# Design review: an antibody Fv against a DUF771 protein

Target, a DUF771 domain-containing protein from Bacillales (possibly a single domain of it): MQLFQITVPVQVPDNLVIIEVHEYEMLKKEQDKGYWWTLEDVLNRVKVSRKTFTEKVLYNHKFRNDLEKFVCYPKNRGGKYYFLASKTKEFLENNFHQIMKEM

Starting antibody Fv: VH: EVQLVQSGAEVKKPGESLKISCKGSGYDFTRFYIGWVRQMPGKGLEWMGIIDPEDSTIRYSPSFQGQVTISADKSISTAYLQWSSLKASDTAMYYCARVTDSSLSMDFWGQGTLVTVSS VL: DIQMTQSPSSLSASVGDRVTITCRASQSVDEELNWYQQKPGKAPKLLIYAADDLDSGVPSRFSGSGSGTDFTLTISSLQPEDFATYYCQQTEDYPFTFGQGTKVEVK

The site combined a helical patch bearing Arg50 and Lys51, the adjacent Ser49, and a loop running from Arg77 to Tyr82. The heavy chain met Arg50 and most of the loop, while the light chain met Ser49, Arg50, Lys51 and Arg77.

Binder residues carry the prefix H: or L:, and target residues have none. Numbering is sequential along each chain. Nothing was measured in a lab; every structure and outcome here was computed. Each round mutated the template, meaning the best design so far, and was compared with it.

## The Lys80 loop and the Ser49 edge

Round 1 made H:D52Q in CDR-H2, where the aspartate formed a salt bridge with Lys80. Checked in silico, it looked like a major downgrade, and the template was kept. The variant could not be placed on the target with confidence. Glutamine is longer and uncharged, so the result suggested that Lys80 needed a short, acidic partner here.

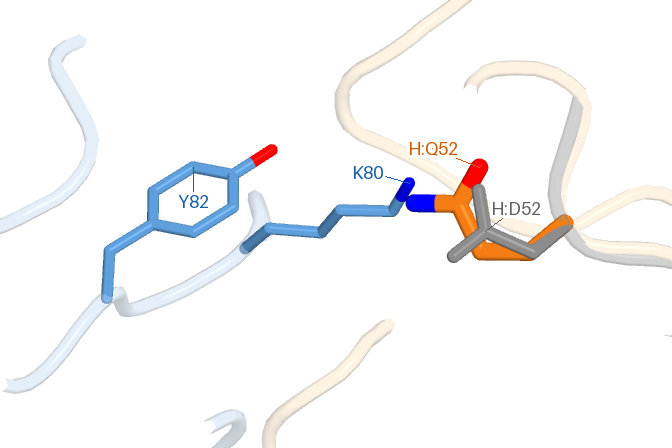
H:D52Q overlaid on the template's pose near Lys80 and Tyr82, with the old side chain gray, the new one orange and target residues blue. Only one of the repeated predictions is pictured each time, with dashes for its possible hydrogen bonds; only those that persist from model to model count as bonds in the text.

Round 2 made L:D30S + L:E31D in CDR-L1. L:Asp30 rested against Ser49, while L:Glu31 hydrogen-bonded to Ser49 and lay against Lys51. The model suggested higher affinity than before, and the pair entered the template. L:Asp31 kept both contacts, and L:Ser30 only grazed Ser49. Nearby, L:Glu32 lost its packing on Arg50 and its hydrogen bond to the Lys51 backbone. The contacts did not explain the gain, and neither mutation could be credited alone.

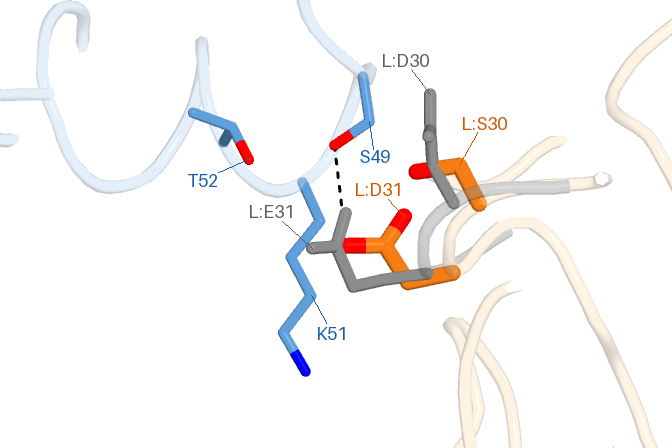
L:D30S + L:E31D beside Ser49, Lys51 and Thr52.

Round 3 made H:D101E in CDR-H3. The aspartate formed a salt bridge with Arg50, made hydrogen bonds involving backbone atoms with Arg50, Gly78 and Tyr81, and packed against Leu39 and Lys80. The mutation was a large predicted loss for binding and was dropped. No reliable pose emerged. Since the charge was unchanged, the likely problem was length: one extra methylene could push the carboxylate out of a closely fitted network.

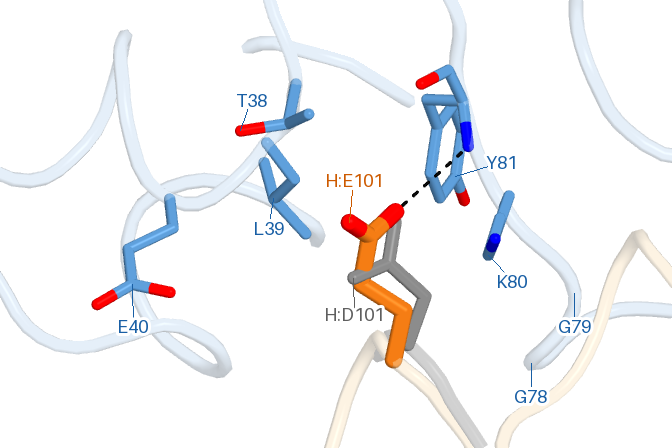
H:D101E among Leu39, Glu40 and the Gly78 to Tyr81 stretch.

Round 4 made H:T30I in CDR-H1, where the threonine's backbone hydrogen-bonded to Lys80. The computed verdict was inconsequential, so threonine stayed. Isoleucine kept the same bond, and L:Glu32 picked up a contact with Ser49. A main-chain interaction can survive a side-chain swap, which probably explained the tolerance.

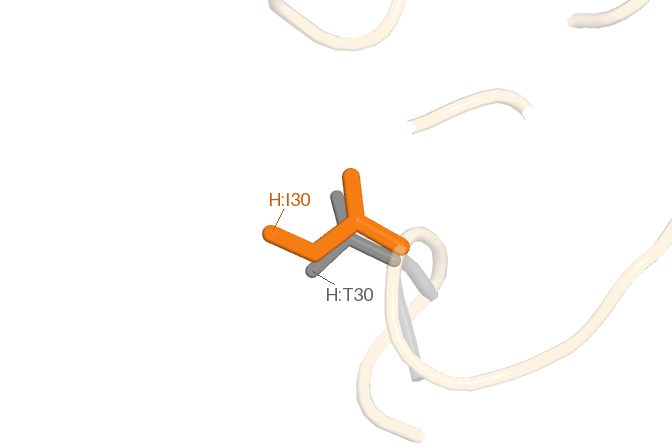
H:T30I, with no target residue close enough to be drawn.

## Around Tyr82, Lys51 and Arg77

Round 5 made H:E54V + L:Y49D. H:Glu54, in CDR-H2, formed a salt bridge with Lys80 and both hydrogen-bonded to and packed against Tyr82. The framework residue L:Tyr49 hydrogen-bonded to Arg77. In silico, the pair looked like a severe downgrade and was discarded. Its binding mode was left uncertain. Valine could replace neither polar interaction of the glutamate, and aspartate lacked the tyrosine's reach, so either change could have been responsible.

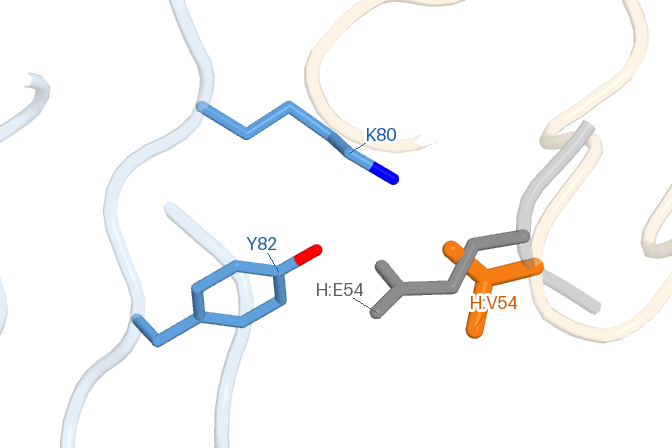
H:E54V next to Lys80 and Tyr82.

Round 6 made H:R31W + L:A50E. H:Arg31, in CDR-H1, shared a backbone hydrogen bond with Lys80 and met Tyr82 through packing and a hydrogen bond. L:Ala50, in CDR-L2, lay against Lys51 and bonded to it through its own backbone. The model put affinity far lower than before, and the template was unchanged. It found no dependable pose. Tryptophan may have fitted poorly beside Tyr82, or glutamate may have crowded Lys51 despite its complementary charge.

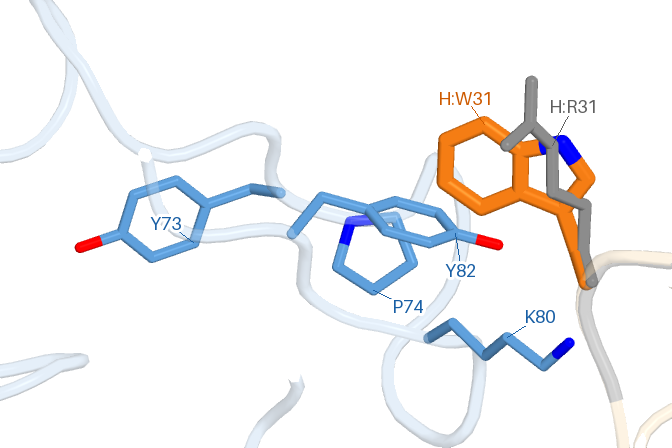
H:R31W near Tyr73, Pro74, Lys80 and Tyr82.

Round 7 made L:S30D + L:D53G. L:Ser30 was only brushing Ser49, whereas L:Asp53, in CDR-L2, formed a salt bridge with Lys51 while sitting near the like-charged Glu55. The pair was a predicted loss for binding and was not kept. The restored L:Asp30 hardly reached Ser49, and L:Gly53 made no lasting contact. Losing the salt bridge may have outweighed any relief of repulsion, although the partial reversal of round 2 could also have contributed.

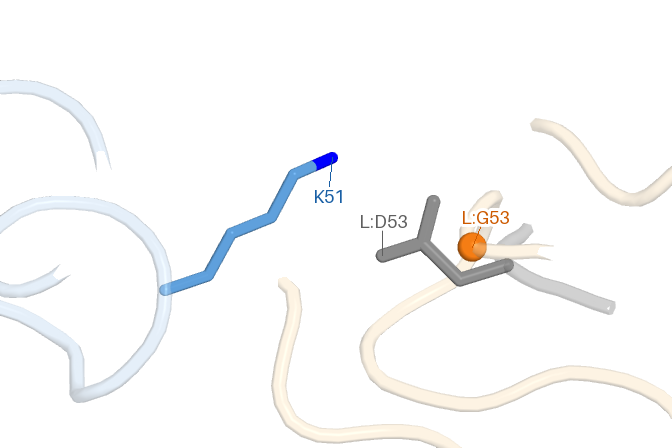
L:D53G beside Lys51.

Round 8 made L:D55E in CDR-L2, where the aspartate formed a salt bridge with Arg77. The computed verdict was no real change, and aspartate was retained. Glutamate made the same bridge, and elsewhere L:Tyr94 came to rest against Glu40. The long, flexible arginine could apparently accommodate either acid.

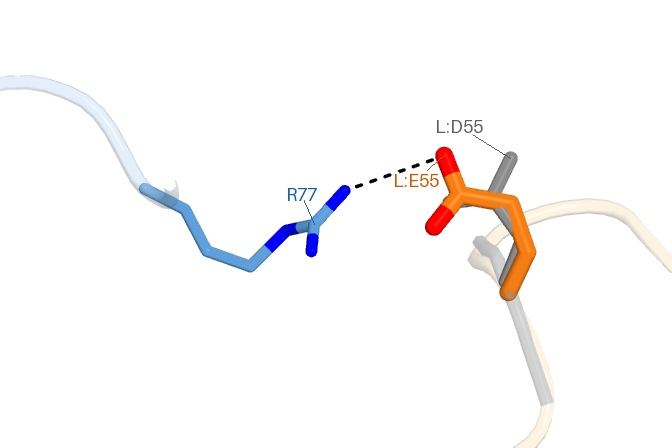
L:D55E beside Arg77.

## CDR-H3 and CDR-L2

Round 9 made H:D101E + L:D52K. H:Asp101 held its network around Arg50 and the loop, and L:Asp52, in CDR-L2, formed a salt bridge with Lys51. Checked in silico, the combination looked far weaker and was set aside. No trustworthy complex was obtained. A lysine facing Lys51 would be expected to repel it, but H:D101E alone had already caused a large predicted loss, so the cost of L:D52K remained unknown.

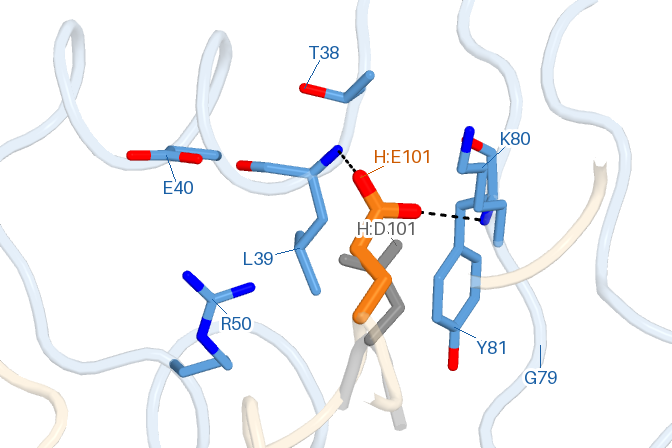
H:D101E surrounded by Leu39, Glu40, Arg50 and Gly79 to Tyr81.

Round 10 made H:T100N + L:A50V. H:Thr100, in CDR-H3, packed against Gly78, and L:Ala50 sat against Lys51. The model suggested much lower affinity, so neither mutation was carried forward. The pose was again unresolved. Glycine lets a partner approach the backbone closely, and asparagine may have suited that surface less well. Alternatively, valine, like glutamate earlier, may have been too large for the alanine's place.

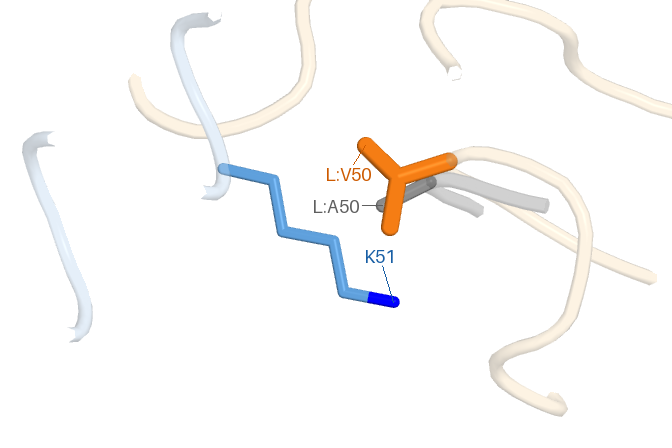
L:A50V beside Lys51.

Round 11 made H:S102D in CDR-H3, where the serine had only glancing contact with Leu39, Arg50, Gly78 and Tyr81. This was a predicted gain for binding, and it joined the template. The new aspartate formed a salt bridge with Arg77. The likely benefit was that an underused position now supplied a charge partner, with little increase in size and with H:Asp101 left in place next door.

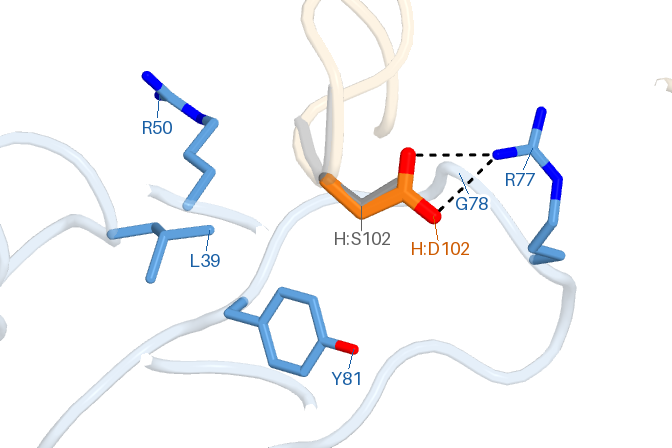
H:S102D among Leu39, Arg50, Arg77, Gly78 and Tyr81.

## The CDR-H2 margin

Round 12 made H:T57S at a position with no persistent target contact. The computed verdict was neutral, and the template stood. Serine did not engage the target either, so the missing methyl group presumably had no role at the interface.

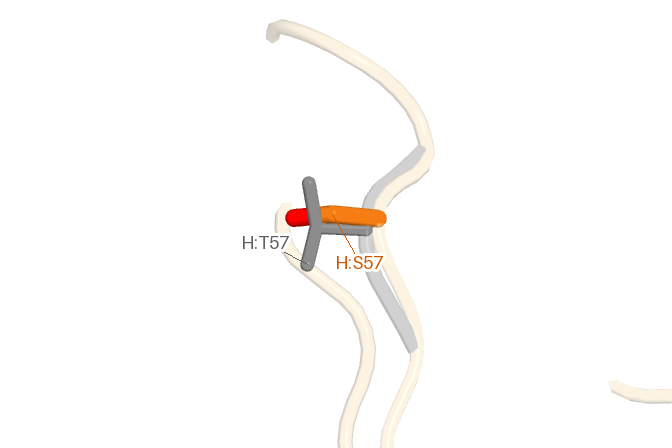
H:T57S, with no target residue within drawing range.

Round 13 made H:S56G at the neighbouring position, which also lay clear of the target. In silico it looked like a wash, and serine was kept. Glycine added no contact, and any extra loop flexibility appeared to matter little.

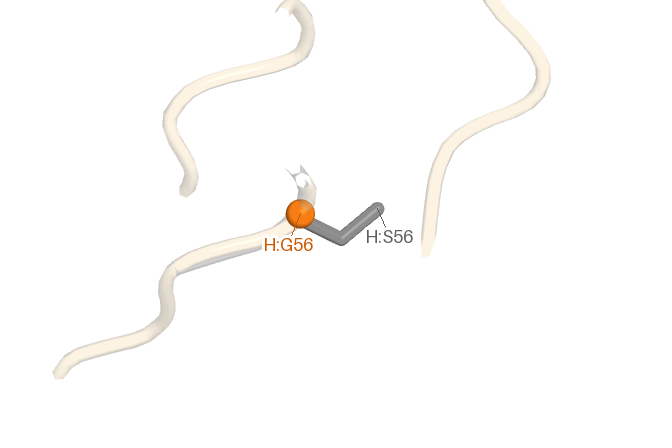
H:S56G, with no target residue near enough to show.

## Gly78 and Arg77

Round 14 made H:T100Y + L:Y49F. H:Thr100 lay against Gly78, and in this template L:Tyr49 packed against Arg77. The model left affinity far below the template's, and the pair was rejected. It gave no credible pose. An aromatic ring at H:100 could have clashed with the loop, and together with round 10 this hinted at a close fit around threonine. The loss of the L:Tyr49 hydroxyl could not be ruled out as a cause.

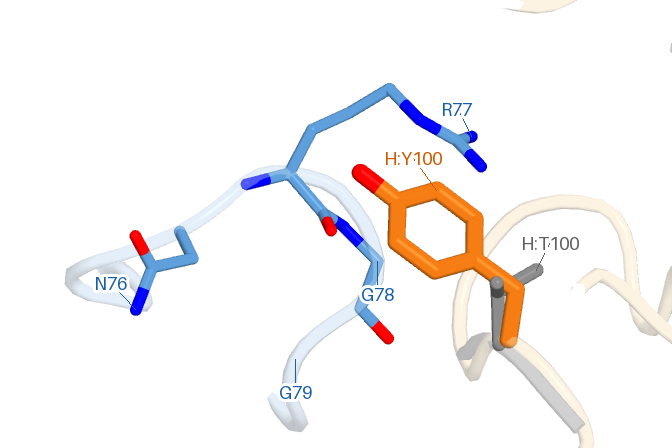
H:T100Y overlaid on the template's pose, near Asn76, Arg77, Gly78 and Gly79.

Round 15 made L:D55E + L:E92G. L:Asp55 by now scarcely reached Arg77, and L:Glu92, in CDR-L3, had no stable target contact. The pair was a predicted gain for binding and became the template. L:Glu55 formed a salt bridge with Arg77, L:Gly92 stayed out of contact, and L:Glu32 lost its hydrogen bond to the Arg50 backbone. In round 8, L:D55E had merely exchanged one bridge for another. Here its extra reach may have recovered a bridge that had weakened, though L:E92G could have helped indirectly.

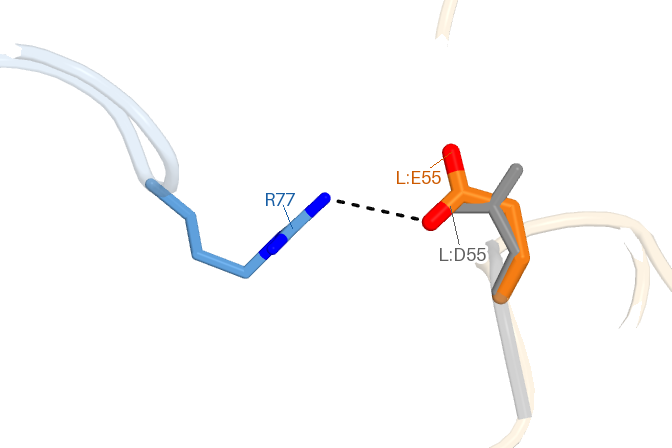
L:D55E shown with Arg77.

## The resulting complex

The best design overall came from round 15 and carried H:S102D + L:D30S + L:E31D + L:D55E + L:E92G: VH: EVQLVQSGAEVKKPGESLKISCKGSGYDFTRFYIGWVRQMPGKGLEWMGIIDPEDSTIRYSPSFQGQVTISADKSISTAYLQWSSLKASDTAMYYCARVTDDSLSMDFWGQGTLVTVSS VL: DIQMTQSPSSLSASVGDRVTITCRASQSVSDELNWYQQKPGKAPKLLIYAADDLESGVPSRFSGSGSGTDFTLTISSLQPEDFATYYCQQTGDYPFTFGQGTKVEVK

It was predicted to bind far better than the starting Fv, with a confidently modelled interface. That interface also included a salt bridge between H:Arg59 and Glu40, although neither residue had been mutated.

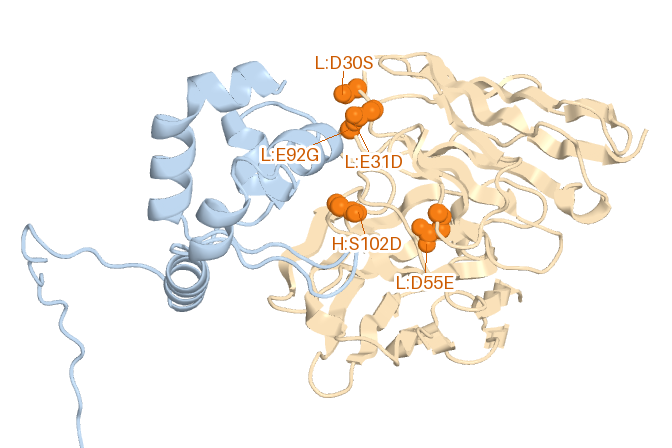
The whole final complex, with the target pale blue, the binder pale orange and side chains that differ from the start as orange spheres.

## What this target wants

The predictions favored acidic side chains of the right length facing the target's basic residues. The clearest cases were H:Asp101 at Arg50, where even glutamate was poorly tolerated, H:Asp52 at Lys80, and H:Asp102 at Arg77. Evidence from paired mutations, which was less certain, supported H:Glu54 at Lys80 and Tyr82, L:Asp53 at Lys51, and L:Glu55 at Arg77. L:Asp52 also bridged to Lys51, and the Ser49 edge was favored with L:Ser30 and L:Asp31 together.

Around these charges, the predictions favored keeping H:Thr100 against Gly78, L:Ala50 against Lys51, H:Arg31 against Tyr82 and L:Tyr49 against Arg77, although none was tested alone. H:30, H:56 and H:57 tolerated the substitutions tried, without benefit. The changes to avoid were lengthening H:Asp101, removing the acids around Lys80 and, more tentatively, stripping acids from Lys51 or adding bulk where small residues sat close to the target.